# Reworking an antibody Fv against a YciI family protein

The starting design is an antibody Fv that sits across the helices and a neighbouring strand of a YciI family protein from Bacteroidota.

Target: MKQYLLLLKGKKELDYSPEQLQKRLEEYRTWVTTIEEHYVADNRLERIGAHISQKNEITTDGPFLEAKEIIAGFIIIKATNLDEAVTISNSSPLLNYFEIYVRPMVPND

Starting design: VH: QVQLVESGGGLVKPGGSLRLSCAASGFTFSYYSMSWVRQAPGKGLEWVGRIKDKLDGYTTDYAAPVKGRFTFSRDDSKNTLYLQMSSLKTEDTALYYCTTDNNTWGSLSNLKHYWGQGTLVTVSS VL: DIQMTQSPSSLSASVGDRVTITCRASQSVGRWFNWYQQKPGKAPKFLIYAVKRLQGGVPSRFRGSGSGTDFTLTISSLQPEDFATYYCQQSGVTTDTFGQGTKVEIK

Folding the sequences together gives this model.
């Protein structure tokens, strides 16, 4: 199976109540269990970073700007093709919190 | 090198109070949820609770036996985790460990593999 | 809260033996299930996470398996350094729970 990167973009997590964050984690864990054979890895990203548009043109990237410009994290899944990867991603409860960009990964060889 | 160093343990009478500290170094403390785990002499491990990181709103979870009596806090600028204990009981006698915690939105990258050496709390008349 | 019950509470074994420790959760815990090793006078050592994944530096003679509520730690050929107490643990959304421990002693 080929790997697919799911980029999670959008909303600030600090806009959510403790109860909403707990519910999100419960829903996410349930979803990961349903896609167990496809799940590879994930990680959260910090909200503040840098954008470098060209040499020496560096700006702050983060929640101070617009929420939809925040890259909040990523998930790596494996699937037989892009259509399957999109189907898996479309079933994610994280769509209530983020937009998901699905990108095929070049194999390591 | 990663270190977690607990301090503040000691002898206290039932009904008393103690404040434990856990000093962290060698990793970026603010990215980690932190837990307290205790072990009574000759007994097994018992989870006491956690305090999550800034991205999870610094929320806290407590084990039932300590809820309402223990309060967790953290100071990310000092890389320090705190446990305020009150209304202490003889059953609270234990070695108290601080640990990193992997309670985030599904991430497997933050594993519970950093543990302190513990600080002993003795609650006795 | 989820209860975690280990079996046996203790066992005696010889170097080279195959050792099996079980852990039962009172409700499904999924992949958020871990094993720890603790030697006397030492802090616990993280051994296995996500049911079956070995922590770095853990020898391949250790194997985790199971799903749902029933989990197993297997040591395929017991070594002298493996005499310790082993704990299972579930990592819940709000609460964590350890099993009561299994002491593995030299026969």
């Amino acid at each position: 199976m080929k790997q697919y990167l799911l980029l999670l973009k959008g909303k600030k997590e600090l806009d959510y109540s403790p109860e909403q964050l707990q519910k999100r984690l419960e829903e996410y864990r349930t979803w990961v269990t349903t896609i167990e054979e496809h799940y590879v890895a994930d990680n959260r990203l910090e909200r503040i970073g840098a954008h470098i548009s060209q040499k020496n043109e560096i700006t702050t990237d983060g929640p101070f700007l617009e929420a939809k410009e925040i890259i909040a994290g990523f998930i790596i899944i494996k699937a037989t093709n892009l259509d399957e990867a999109v189907t898996i991603s479309n079933s994610s409860p994280l769509l209530n919190y983020f937009e998901i960009y699905v990108r095929p990964m070049v194999p390591n060889d | 090198q990663v270190q977690l160093v607990e301090s503040g343990g000691g002898l206290v009478k039932p009904g008393g109070s103690l404040r434990l500290s856990c000093a962290a170094s060698g990793f970026t403390f603010s990215y980690y949820s932190m837990s307290w785990v205790r072990q009574a002499p000759g007994k097994g491990l018992e989870w006491v609770g956690r305090i999550k990181d800034k991205l999870d709103g610094y929320t806290t979870d407590y084990a039932a036996p300590v809820k309402g009596r223990f309060t967790f806090s953290r100071d990310d600028s000092k890389n320090t985790l705190y446990l305020q204990m009150s209304s202490l009981k003889t059953e609270d006698t234990a070695l108290y460990y601080c640990t990193t915690d992997n309670n985030t939105w599904g991430s497997l990258s933050n594993l519970k593999h950093y543990w302190g050496q513990g600080t002993l709390v003795t609650v006795s008349s | 809260d989820i209860q975690m019950t280990q079996s046996p509470s203790s066992l005696s074994a010889s170097v080279g033996d195959r050792v099996t420790i079980t852990c039962r959760a009172s409700q499904s815990v999924g992949r958020w299930f871990n094993w720890y090793q603790q030697k006397p006078g030492k802090a616990p050592k993280f051994l296995i996470y996500a049911v079956k994944r070995l922590q770095g530096g853990v020898p391949s003679r250790f194997r985790g398996s199971g799903s749902g509520t029933d989990f197993t730690l297997t040591i395929s050929s017991l070594q002298p350094e493996d005499f310790a107490t082993y704990y299972c643990q579930q990592s819940g959304v709000t609460t964590d729970t350890f099993g009561q421990g299994t002491k593995v002693e030299i026969k």

All structures and binding effects here are a prediction model's presumably reasonable guesses, not measurements. Numbering is sequential along each chain; binder residues are labelled VH or VL, and unlabelled residues are the target's.

VH covers the strand. VH Trp105 lies against Leu8, Tyr28, Asn43, Arg44 and Gly73, while VH Asp53 and VH Asp56 form salt bridges with Arg44. On the helical side, VL Trp32 and VL Val93 flank Arg29, and VL Arg31 pairs with Glu36.

## Trial 1: VL R53G/G92A/V93S

VL Arg53 grazes Val40, VL Gly92 grazes Arg29, and VL Val93 rests on Leu25, Glu26 and Arg29. These replacements weaken predicted affinity and are dropped. VL Ser93 makes no lasting contact, so lost nonpolar packing is a plausible cause.

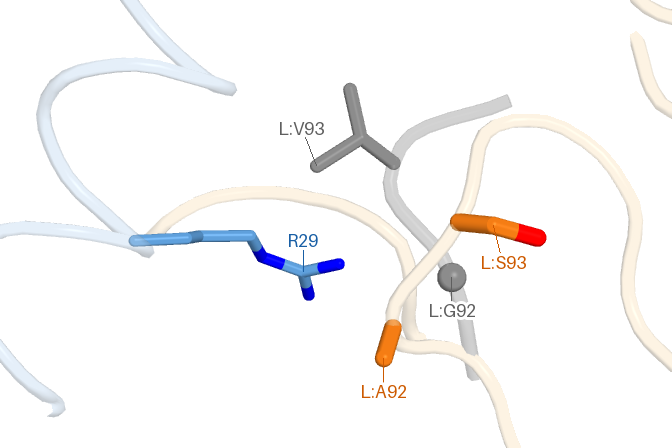
VL V93S/G92A near Arg29, with the old binder laid onto the new pose, old side chains gray, new ones orange and target residues blue. Throughout, dashed lines are the polar contacts of just the one model drawn; the text goes by what most predictions agree on, which may be fewer bonds.

## Trial 2: VH G106I and VL R31K/S91H

VH Gly106 skims Tyr28, Tyr39 and Asp42, VL Arg31 contacts Glu36 and Tyr39, and the VL Ser91 backbone hydrogen-bonds to Arg29. When the replacements enter the working design, predicted binding weakens, so they are discarded.

VH Ile106 lies along Asp42 to Arg44, and VL His91 keeps the backbone bond. VL Lys31 touches Glu36 without a salt bridge, a loss that may outweigh the added packing.

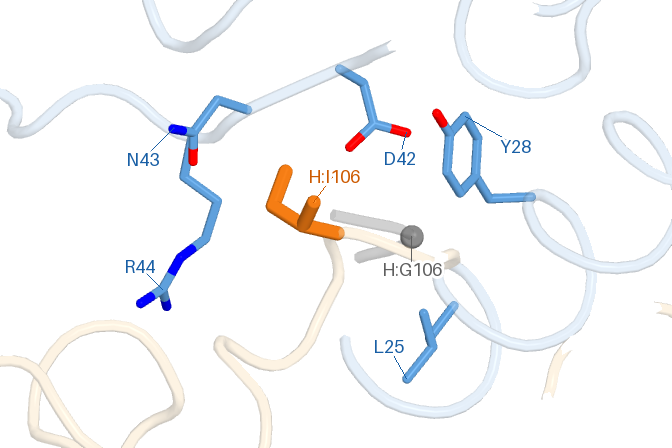
VH G106I with Leu25, Tyr28, Asp42, Asn43 and Arg44.

## Trial 3: VH T104E and VL G92W

VH Thr104 leans on Arg44, and VL Gly92 just reaches Arg29. The prediction classes this pair as strongly affinity-reducing, and it is rejected. No reliable pose emerges, so contacts cannot explain the result.

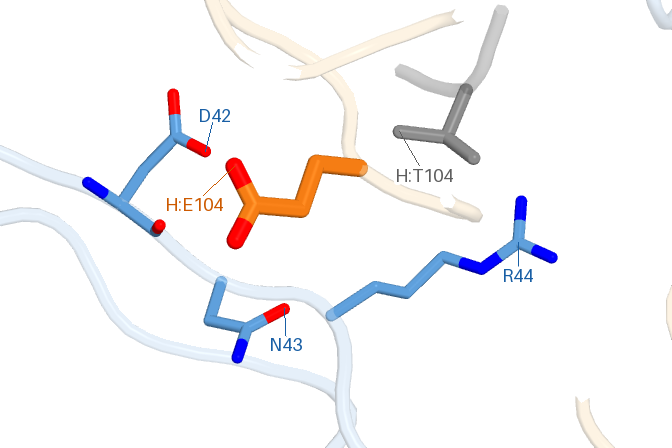
VH T104E with Asp42, Asn43 and Arg44.

## Trial 4: VH D53E/S109K and VL R31N

VH Asp53 and VL Arg31 form salt bridges with Arg44 and Glu36, respectively; VH Ser109 has no regular partner. The computed effect on binding is strongly negative, and the working design stands. The pose is uncertain, though neutral asparagine could not preserve the charge pair with Glu36.

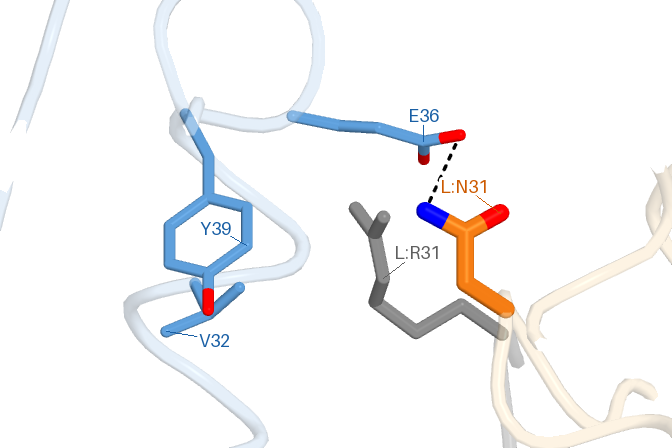
VL R31N with Val32, Glu36 and Tyr39.

## Trial 5: VH S107N and VL V93Y

The VH Ser107 backbone bonds to Asp42, and VL Val93 fits against Leu25, Glu26 and Arg29. The predicted binding outlook is much poorer, so neither replacement stays. The binder cannot be placed confidently; tyrosine may be too large for the valine's spot.

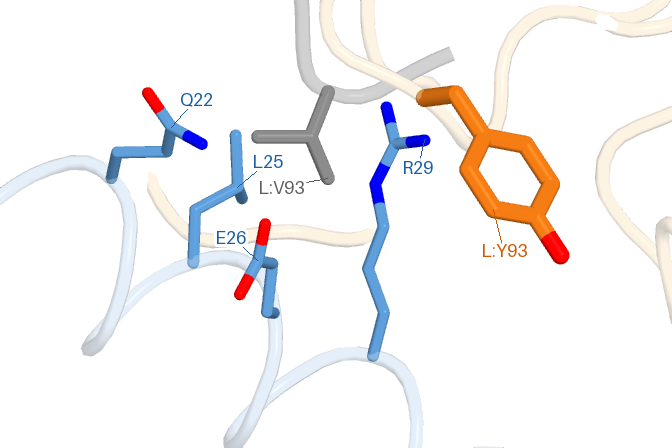
VL V93Y laid onto the earlier design's pose, with Gln22, Leu25, Glu26 and Arg29.

## Trial 6: VH L55R/L108R and VL G92R

VH Leu55 rests on Arg44 and Arg47, VH Leu108 has no stable contact, and VL Gly92 brushes Arg29. The arginines are expected to make the binder less potent and are left out.

VH Arg55 approaches Arg44, while VH Arg108 stays unengaged. VL Arg92 hydrogen-bonds to Arg29 and Thr30 but brings its charge beside Arg29, and VL Val93 loses its packing. Repulsion from these positive patches probably contributes.

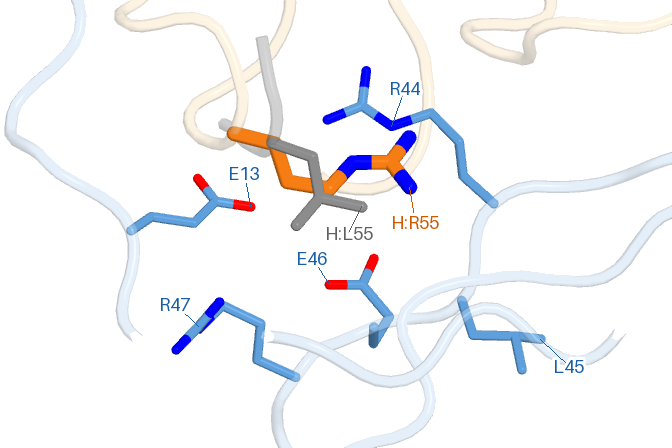
VH L55R with Glu13, Arg44, Leu45, Glu46 and Arg47.

## Trial 7: VH S107R and VL R31H

VH Ser107 bonds through its backbone to Asp42; VL Arg31 pairs with Glu36 and leans on Tyr39. This combination lowers modelled affinity and is not kept.

VH Arg107 retains the backbone bond but sits near positively charged Arg44. VL His31 only rests against Glu36, again suggesting that the salt bridge matters.

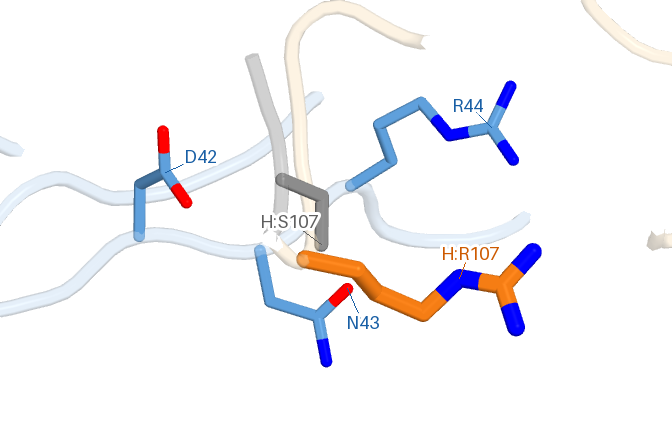
VH S107R with Asp42, Asn43 and Arg44.

## Trial 8: VH S107A/S109D and VL G92T

VH Ser107 holds Asp42, VH Ser109 is unengaged, and VL Gly92 skims Arg29. With these replacements introduced, computed binding is weaker, so the working design is unchanged.

Neither new VH residue makes a steady contact. VL Thr92 gains a backbone bond to Arg29, but VL Val93 slips off Leu25 and Arg29. Losing that packing or the Asp42 bond could be responsible.

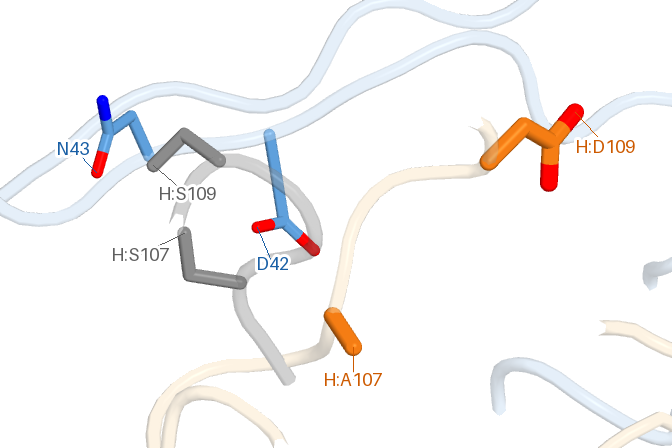
VH S107A/S109D with Asp42 and Asn43.

## Trial 9: VH K52G/T104Y

VH Lys52 lightly touches Leu25, and VH Thr104 lies against Arg44. The variant is predicted to be roughly affinity-neutral and is not adopted.

VH Gly52 has no steady partner, and VH Tyr104 only grazes Arg29. A new hydrogen bond from VH Asp61 to Gln22 may offset the lost packing.

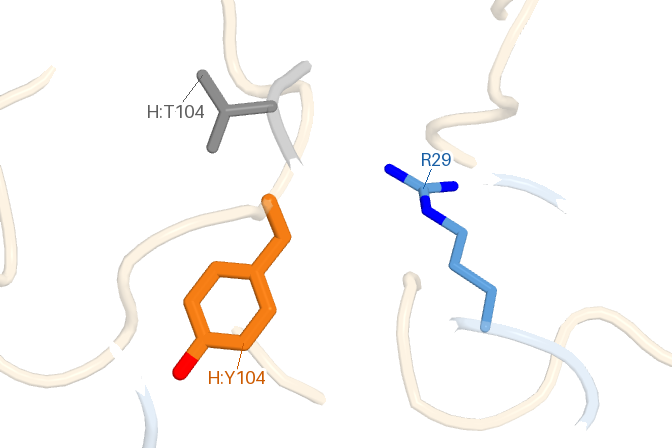
VH T104Y near Arg29, with the old binder laid onto the new pose.

## Trial 10: VH W105L/G106L

VH Trp105 covers Leu8, Tyr28, Asn43, Arg44 and Gly73, while VH Gly106 skims Tyr28, Tyr39 and Asp42. The predicted effect on binding is positive, and this becomes the working design.

VH Leu105 moves to the helix residues Arg24, Leu25 and Tyr28. VH Leu106 takes over much of the tryptophan's site, touching Leu8, Tyr28, Arg44 and Ile75, and forms backbone-to-backbone hydrogen bonds with Asn43 and Arg44. VH Leu108 and VH Ser109 gain bonds to Asp42. Together, the leucines seem to keep the hydrophobic surface covered while letting the loop pair with the strand.

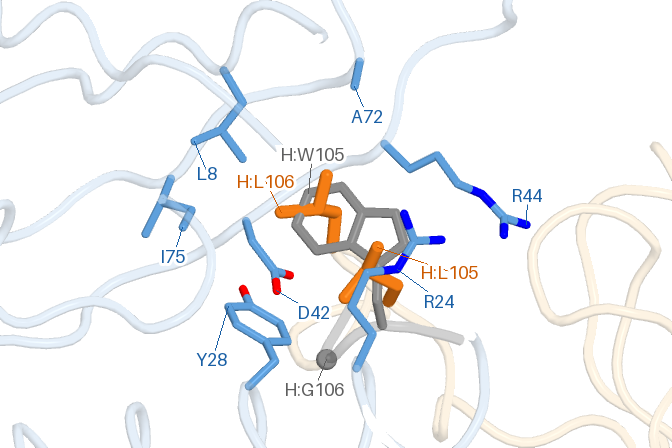
VH W105L/G106L with Leu8, Arg24, Tyr28, Asp42, Arg44 and Ile75.

## Trial 11: VH Y32D/L105I

VH Tyr32 has no consistent contact, and VH Leu105 sits on Arg24, Leu25 and Tyr28. The modelled binding outlook is favorable, and both replacements carry forward.

VH Ile105 keeps those partners and adds Phe98, suggesting that its branching fits better. VH Asp32 remains unengaged, although an indirect contribution cannot be excluded.

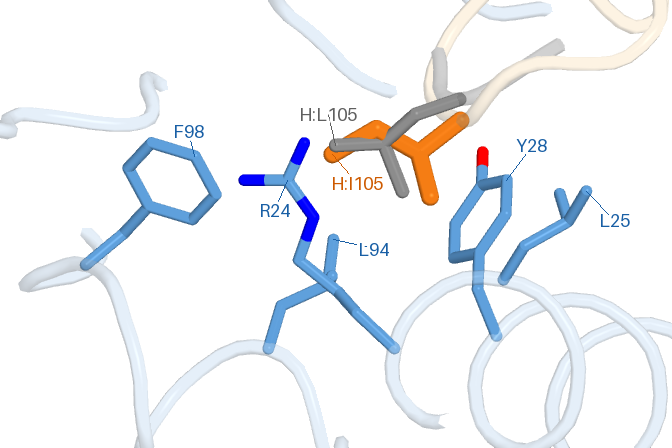
VH L105I with Arg24, Leu25, Tyr28, Leu94 and Phe98.

## Trial 12: VH L55M/S107R/S109D

VH Leu55 touches Arg44 and Arg47. Both serines bond to Asp42, and VH Ser109 also meets Ala41. The variant is expected to be about as potent as the working design, which stays.

VH Met55 contacts Arg24, Arg44 and Phe98, VH Arg107 hydrogen-bonds to Asn43, and VH Asp109 bonds to Tyr39. These gains may be cancelled by losing the serines' bonds and placing a negative charge beside Asp42.

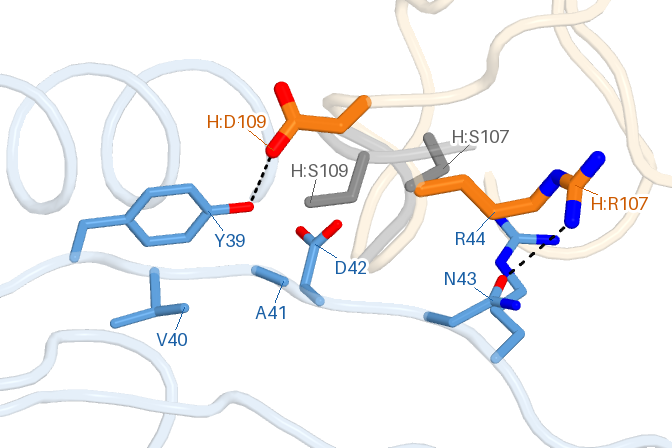
VH S109D/S107R with target residues Tyr39 through Arg44.

## Trial 13: VH L106H and VL V93D

VH Leu106 nestles among Leu8, Tyr28, Arg44 and Ile75, and VL Val93 now covers Gln22, Leu25, Glu26 and Arg29. The pair sharply weakens predicted affinity and is rejected.

VH His106 keeps its backbone bond and packing with Arg44 but loses the hydrophobic partners. VL Asp93 disengages, perhaps repelled by Glu26, and VH Ile105 leaves Phe98. Polar side chains probably suit these sites poorly, though their separate costs are unknown.

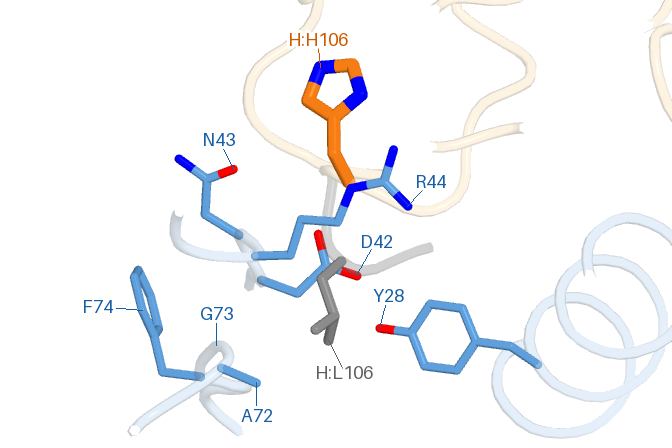
VH L106H with Tyr28, Asp42 through Arg44, and Ala72 through Phe74.

## Trial 14: VH L55F/T104Y/S109P

VH Leu55 lies on Arg44 and Arg47, VH Thr104 now hydrogen-bonds to Arg44, and VH Ser109 engages Ala41 and Asp42. When these replacements are introduced, computed binding is far weaker, and none is retained.

There is no dependable pose to interpret. Proline lacks both serine's hydroxyl and its backbone NH, so it might break the bonding to Asp42, but the aromatic rings could also interfere.

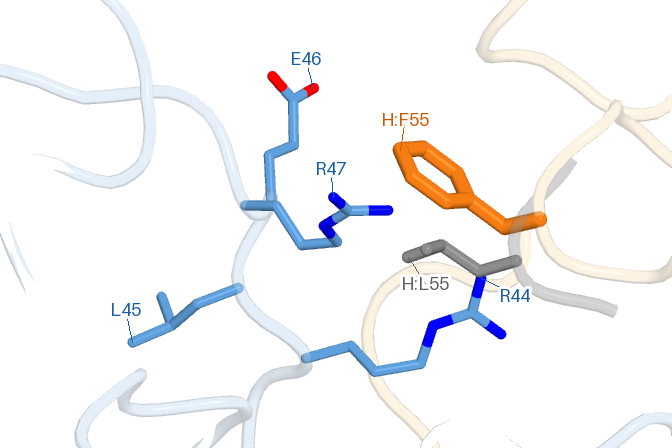
VH L55F with Arg44, Leu45, Glu46 and Arg47.

## Trial 15: VH Y31N/D56N/G57L

VH Tyr31 hydrogen-bonds to Glu46, VH Asp56 now pairs with Arg24, and VH Gly57 brushes Leu21. The prediction classes this set as affinity-enhancing, and it joins the working design.

VH Asn31 keeps the Glu46 bond and adds a backbone bond to Arg44. VH Asn56 gives up the salt bridge, while VH Leu57 settles onto Ser17, Pro18 and Leu21. VL Arg31 also gains helix packing. The gains plausibly outweigh the lost bridge and some packing shed by VH Thr104, VL Val93 and VL Thr94.

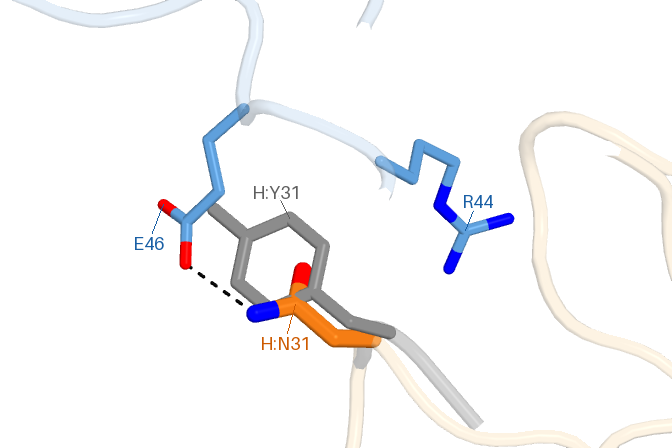
VH Y31N with Arg44 and Glu46.

## VH Y31N/Y32D/D56N/G57L/W105I/G106L together

The best design carries these replacements with VL unchanged. It is predicted to bind far better than the start, with a confidently modelled interface.

Final design: VH: QVQLVESGGGLVKPGGSLRLSCAASGFTFSNDSMSWVRQAPGKGLEWVGRIKDKLNLYTTDYAAPVKGRFTFSRDDSKNTLYLQMSSLKTEDTALYYCTTDNNTILSLSNLKHYWGQGTLVTVSS VL: DIQMTQSPSSLSASVGDRVTITCRASQSVGRWFNWYQQKPGKAPKFLIYAVKRLQGGVPSRFRGSGSGTDFTLTISSLQPEDFATYYCQQSGVTTDTFGQGTKVEIK

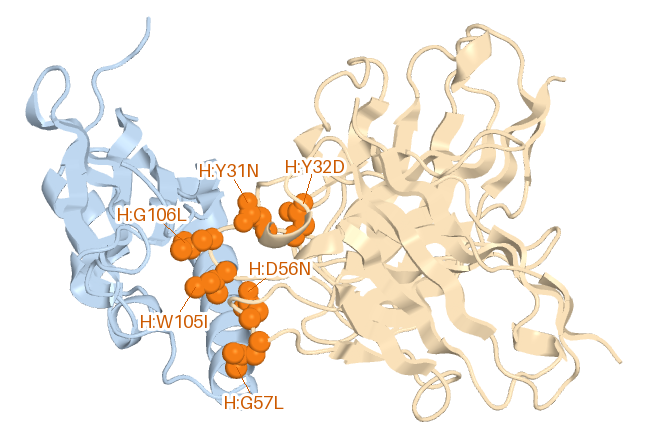
The whole final complex, with the target pale blue, the binder pale orange and side chains that differ from the start as orange spheres.

## What this target wants

The predictions favor branched nonpolar side chains in the VH loop at the centre of the site: VH Ile105 against Leu25, Tyr28 and Phe98, and VH Leu106 against Leu8 and Ile75. That loop also hydrogen-bonds along Asp42 to Arg44, helped by small, polar VH Ser109.

Around this core, they favor an acid at VH 53 for Arg44, a hydrogen-bonding residue at VH 31 for Glu46, and leucine at VH 57 near Pro18 and Leu21. They also favor keeping VL Arg31 for Glu36 and compact VL Val93 on the helix.

They disfavor polar residues at VH 106 or VL 93, enlarging VL Gly92 or VL Val93, and positive charge at VH 55 beside Arg44. Every replacement is tested in combination, so these single-position preferences remain inferences.